User: How does this starting minibinder sit on its target, a hydrolase?

Target: MTDPQTLTRSVSNSTSQPVTDPDALPAVEVLARTLYGEARGEELRGIEAVASVILNRVAYAKRRGRYWWGNDVKSVCLKPAQFSCWNANDPNRKKLLALSPRDPAYRLCKRIAKRAVAGELPDQTDGATHYHTHAVDPFWARGHVPVAEIGNHLFYKNIG

Binder: MKLFEKELKKLSKKFKSEEIKKDFEADARYFFKMYNPKSERETRRFIRKYLPDIFEDFLKEEQ

In silico complex, binder last:
Amino acid sequence: MTDPQTLTRSVSNSTSQPVTDPDALPAVEVLARTLYGEARGEELRGIEAVASVILNRVAYAKRRGRYWWGNDVKSVCLKPAQFSCWNANDPNRKKLLALSPRDPAYRLCKRIAKRAVAGELPDQTDGATHYHTHAVDPFWARGHVPVAEIGNHLFYKNIG
Amino acid sequence: MKLFEKELKKLSKKFKSEEIKKDFEADARYFFKMYNPKSERETRRFIRKYLPDIFEDFLKEEQ
Repeated sequence: MTDPQTLTRSVSNSTSQPVTDPDALPAVEVLARTLYGEARGEELRGIEAVASVILNRVAYAKRRGRYWWGNDVKSVCLKPAQFSCWNANDPNRKKLLALSPRDPAYRLCKRIAKRAVAGELPDQTDGATHYHTHAVDPFWARGHVPVAEIGNHLFYKNIG
Repeated sequence: MKLFEKELKKLSKKFKSEEIKKDFEADARYFFKMYNPKSERETRRFIRKYLPDIFEDFLKEEQ
């Protein structure tokens, strides 16, 4: 196993190849790219909130032994049809696979992802497992009251 | 604002590589923007809590 950015010659992280298989990346890298695709335009707390949703799904699976959302950080992030940035036809997918290690938005997402994976990210969403932007009205949200509104997102828990 | 830029430049001078210095400043300014402090107290919190970590990451890259 090698780091995706193995050469520091001259140094070297700036010369890495694009990623071809997100499943081969470490959990921190997958989470960071997911945050970039889902939330890079939000302020810090909005990005943290999306990270917390992912962690809350992992925690839910651990309490049950397993769950279809995914059972660890990587499988939650990469679960088909759950985070559109990873969909095969989504314009962000190519961007996520070719992120420069020097991109400030990516580096911020990576700092948040490191804290999240280490269990050091306080959850400001009160256990939310779902979110949507104000611009959409998903059927699963009807009849539910958001537990938090952070940035451009509404957050929900206890969704069936 | 003024306080953040003053502290940023103080740390930036410690880098030997101009490329790393520029990358550090860009990264720190972006993070500060996304933190979006609303007061001098929040700016001081950023400088104390986050700016040193950013600096250390780039210092390690220079070594």

Advisor: The binder's second helix lays Tyr30, Phe31, Met34 and Tyr35 over the target's Leu44, Pro104, Ala105 and Leu108. Acidic residues on its second and third helices pair with the target's Arg102, Arg107 and Arg111. All structures and binding outcomes here are computed, not measured.

User: What does Met34Leu do to the binder?

Advisor: It is predicted to diminish binding sharply. Met34 touches the target's Leu108 and shares a backbone hydrogen bond with Leu44. The variant has no reliable pose, perhaps because branched leucine fits less well than flexible methionine.

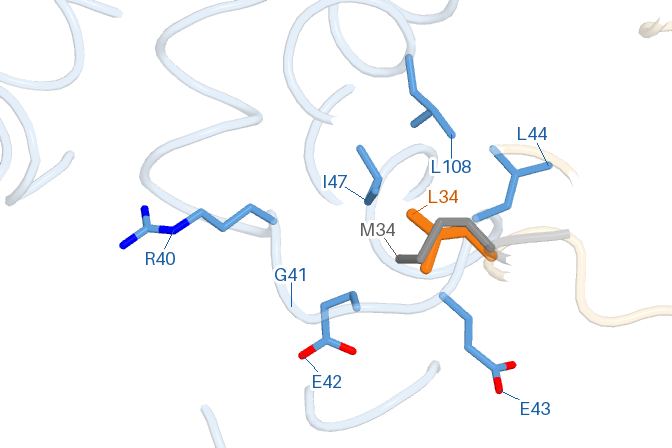
Met34Leu near target Leu44 and Leu108, with the old side chain gray, the new orange and target residues blue. Throughout, dashed lines are the polar contacts of just the one model drawn; the discussion ignores those that don't recur across predictions.

User: And Asp27Asn?

Advisor: Predicted binding is essentially unchanged. Salt bridges to the target's Arg107 and Arg111 give way to a hydrogen bond with Arg107 and contact with Pro104, which apparently compensate. The starting design remains the running best.

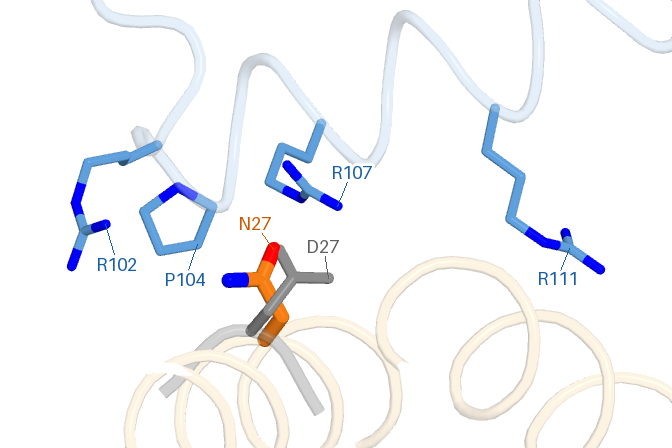
Asp27Asn with target Arg102, Pro104, Arg107 and Arg111.

User: What about Glu61Ala?

Advisor: That is a predicted loss. Glu61, on the third helix, bridges to the target's Arg107, while short, uncharged alanine makes no lasting contact.

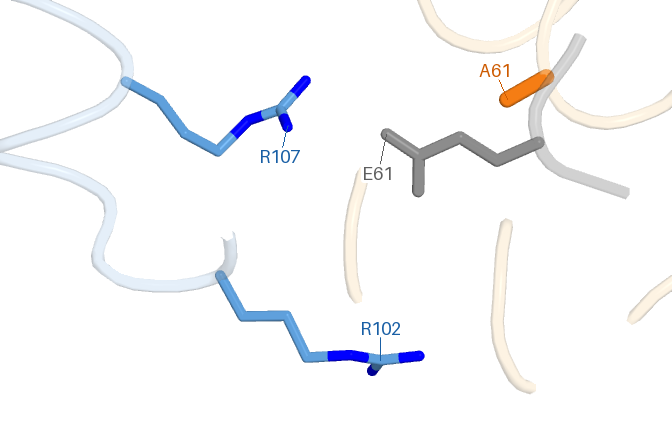
Glu61Ala with target Arg102 and Arg107.

User: Ile54Phe together with Glu61Lys?

Advisor: The modelled interface deteriorates badly, leaving no dependable pose. Lysine may repel the target's Arg107, and phenylalanine may crowd Arg111, where Ile54 rests, but their effects cannot be separated.

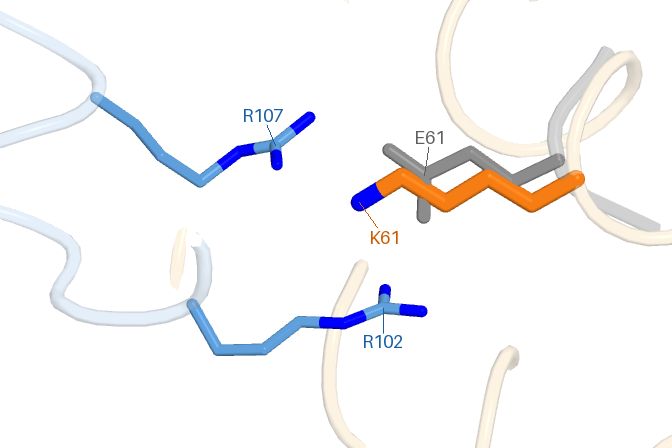
Glu61Lys, overlaid on the earlier pose, with target Arg102 and Arg107.

User: How does Ile54Lys fare?

Advisor: It is predicted to diminish binding. Where isoleucine lies against the target's Arg111, lysine brings positive charge near Arg107, probably causing repulsion. The binder's Asp53 also replaces Asp57 as a partner for Arg111.

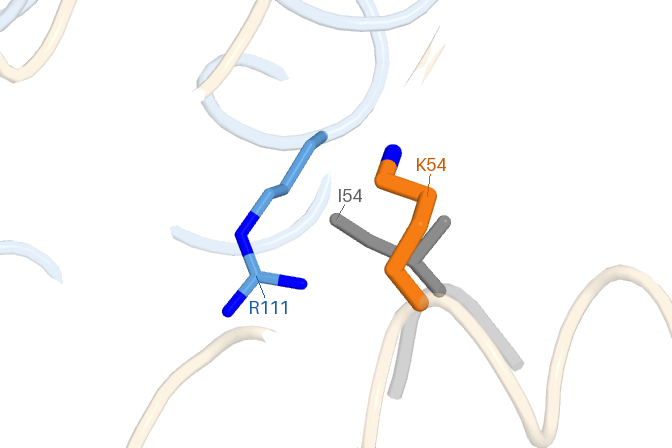
Ile54Lys with target Arg111.

User: What happens with Phe24Met?

Advisor: A predicted gain makes this the running best. Neither side chain at this second-helix position consistently touches the target, so the contacts offer no explanation.

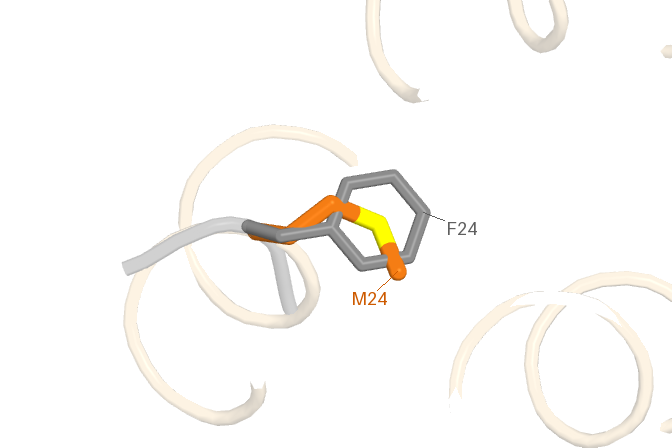
Phe24Met, with no target residue close enough to draw.

User: Adding Asn36Gln to that?

Advisor: The modelled interface deteriorates. Asn36, in a loop, hydrogen bonds to the target's Glu43. Glutamine keeps the contact but loses the bond, suggesting its extra carbon misplaces the amide.

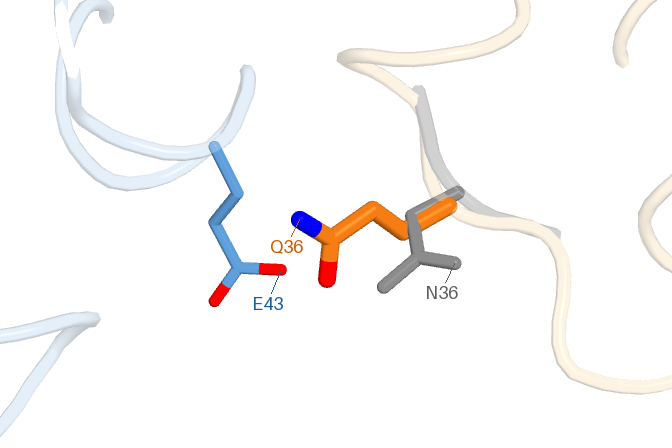
Asn36Gln with target Glu43.

User: Asp27Met with Met34Arg?

Advisor: The predicted loss is large, and no reliable pose emerges. The pair removes the acid facing the target's Arg107 and Arg111 and introduces charge where Met34 meets nonpolar Leu108. Either could be responsible.

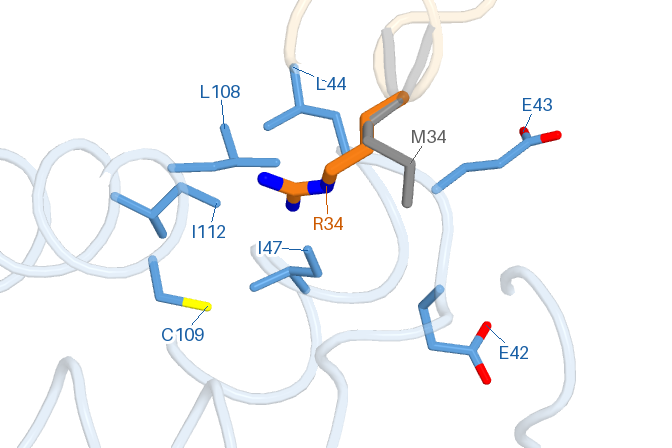
Met34Arg, overlaid on the earlier pose, near target Leu44 and Leu108.

User: Tyr30Asp with Phe32Tyr?

Advisor: Together they are predicted to diminish binding greatly, with the pose left uncertain. Tyr30 covers the target's Pro104 and Ala105, a surface ill suited to aspartate. Phe32 has no steady target contact, though its mutation may also contribute.

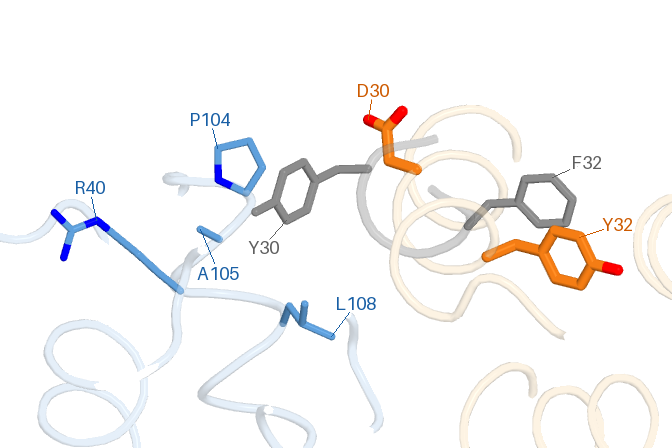
Tyr30Asp and Phe32Tyr, with target Pro104, Ala105 and Leu108.

User: What does Asp23His do?

Advisor: It is predicted to boost binding and joins Phe24Met in the running best. Histidine, on the second helix, still lies against the target's Arg102 but gives up aspartate's salt bridge. Its ring may suit arginine's flat end, though the contacts alone don't explain the gain.

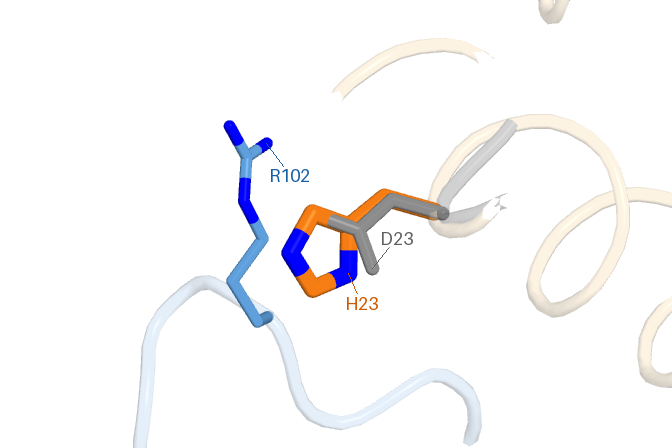
Asp23His with target Arg102.

User: Asp27Val with Tyr30Leu?

Advisor: The modelled interface deteriorates severely, and no pose is trustworthy. The binder loses both an acid serving the target's Arg107 and Arg111 and the ring covering Pro104 and Ala105.

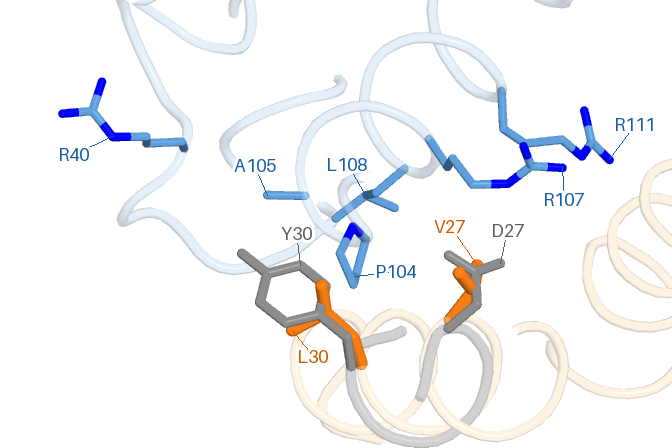
Asp27Val and Tyr30Leu, with target Pro104, Ala105, Arg107 and Arg111.

User: And Asp27Val alone?

Advisor: This is a predicted loss, though smaller, suggesting Tyr30Leu adds to the previous round's damage. Valine touches the target's Pro104 and Arg107 but forms no salt bridges. The binder's Glu19 and His23 gain polar contacts with Arg102, while Phe31 leaves Leu44, and Ile54 and Asp57 lose Arg111.

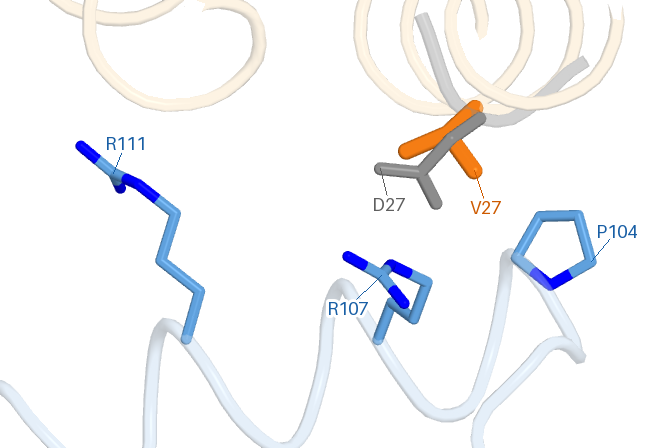
Asp27Val with target Pro104, Arg107 and Arg111.

User: Asp27Leu?

Advisor: Leucine is predicted to diminish binding steeply. It too trades the salt bridges for packing on the target's Pro104 and Arg107. The binder's Phe31 again swaps Leu44 for Arg107, and Asp53 picks up Arg111. Since asparagine is tolerated, position 27 seems to need a polar group that reaches Arg107, more than charge itself.

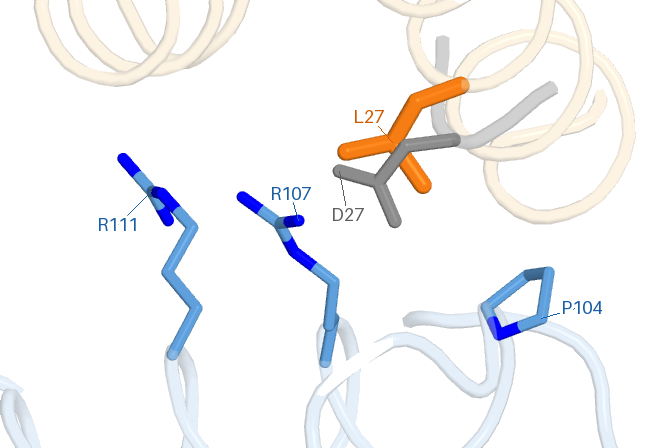
Asp27Leu with target Pro104, Arg107 and Arg111.

User: Tyr50His with Asp57Glu?

Advisor: The modelled interface improves, and both third-helix mutations enter the running best. Asp57 pairs only with the target's Arg111, whereas the longer glutamate also reaches Arg107. His50 gives up tyrosine's contact with Leu44, and Ile54 loses Arg111. The extra bridge is a plausible cause, but neither mutation is tested alone.

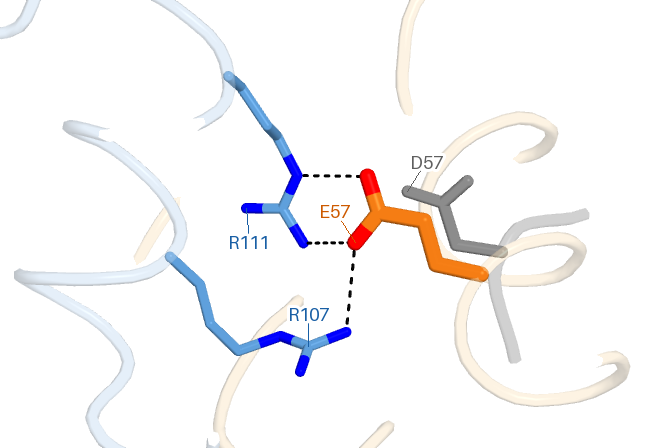
Asp57Glu with target Arg107 and Arg111.

User: Asp27Ser with Phe58Met?

Advisor: They bring a large predicted loss. Serine only grazes the target's Pro104 and Arg107, while methionine keeps Phe58's contact with Arg107. The binder's Glu19 gains Arg102 and Tyr30 gains Leu108. Serine may be too short to replace aspartate, although Phe58Met could share the blame.

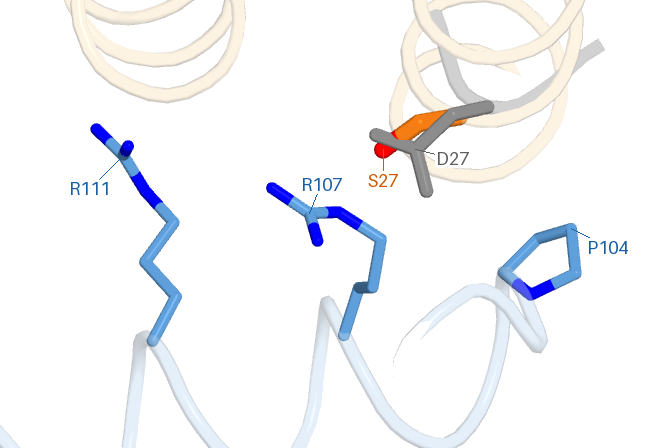
Asp27Ser with target Pro104, Arg107 and Arg111.

User: How about Ala26Gln?

Advisor: Predicted binding holds about level, and the running best stays. Alanine just brushes the target's Pro104 and glutamine makes no steady contact, so this second-helix position seems peripheral.

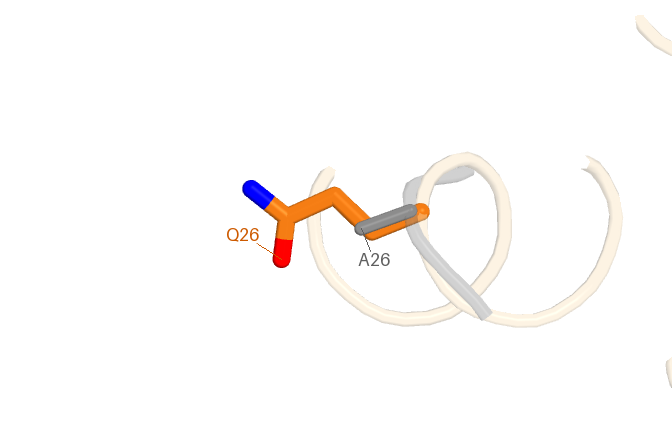
Ala26Gln, with no target residue close enough to draw.

User: His23Asn with Phe31Glu?

Advisor: The result is a predicted loss. Asparagine scarcely reaches the target's Arg102. Glutamate turns Phe31's packing on Arg111 into a salt bridge, but sets a charge against Leu44 and Leu108. Either change may outweigh the new packing of the binder's His50 on Leu44, and of Ile54 and Glu57 on Arg111.

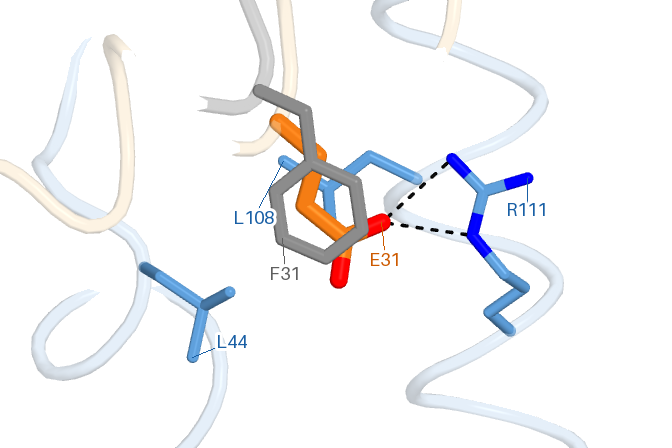
Phe31Glu with target Leu44, Leu108 and Arg111.

User: Met34Lys with Glu57Leu?

Advisor: The modelled interface deteriorates greatly, and the pose shifts. Lysine keeps methionine's contacts and adds hydrogen bonds to the backbone of the target's Arg40 and Glu42. Leucine loses both of Glu57's salt bridges and hardly meets Arg111. Those lost bridges or lysine's charge near Leu108 could account for it.

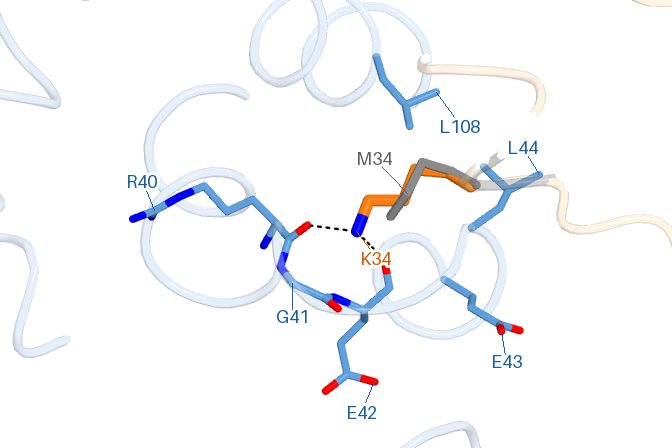
Met34Lys near target Arg40, Glu42, Leu44 and Leu108.

User: Which design is best overall?

Advisor: The one carrying Asp23His, Phe24Met, Tyr50His and Asp57Glu. Its interface is modelled with confidence, and its predicted gain over the start is large.

Sequence: MKLFEKELKKLSKKFKSEEIKKHMEADARYFFKMYNPKSERETRRFIRKHLPDIFEEFLKEEQ

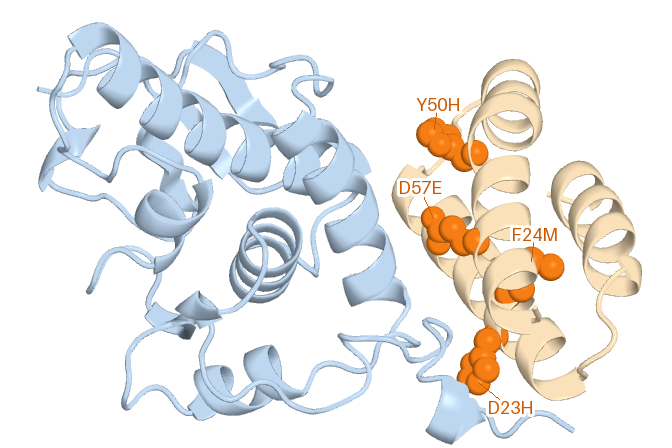
The final complex, with the target pale blue, the binder pale orange and mutated side chains as orange spheres.

User: What does this target want from a binder?

Advisor: The predictions favor a nonpolar core edged with acids. The binder's Tyr30, Phe31, Met34 and Tyr35 cover the target's Leu44, Pro104, Ala105 and Leu108, with methionine preferred to leucine at 34. Asp27 and Glu57 bridge to Arg107 and Arg111, while Glu61 bridges to Arg102 and Arg107, and Phe58 rests on Arg107. Asparagine can stand in at 27 and beats glutamine at 36, opposite the target's Glu43. Histidine at 23, against Arg102, and methionine at 24 are also favored.

The predictions argue against nonpolar side chains at 27, lysine at 54 and removing the acid at 61. Charges at 30, 31 or 34 also look unfavorable, though that evidence comes only from paired mutations.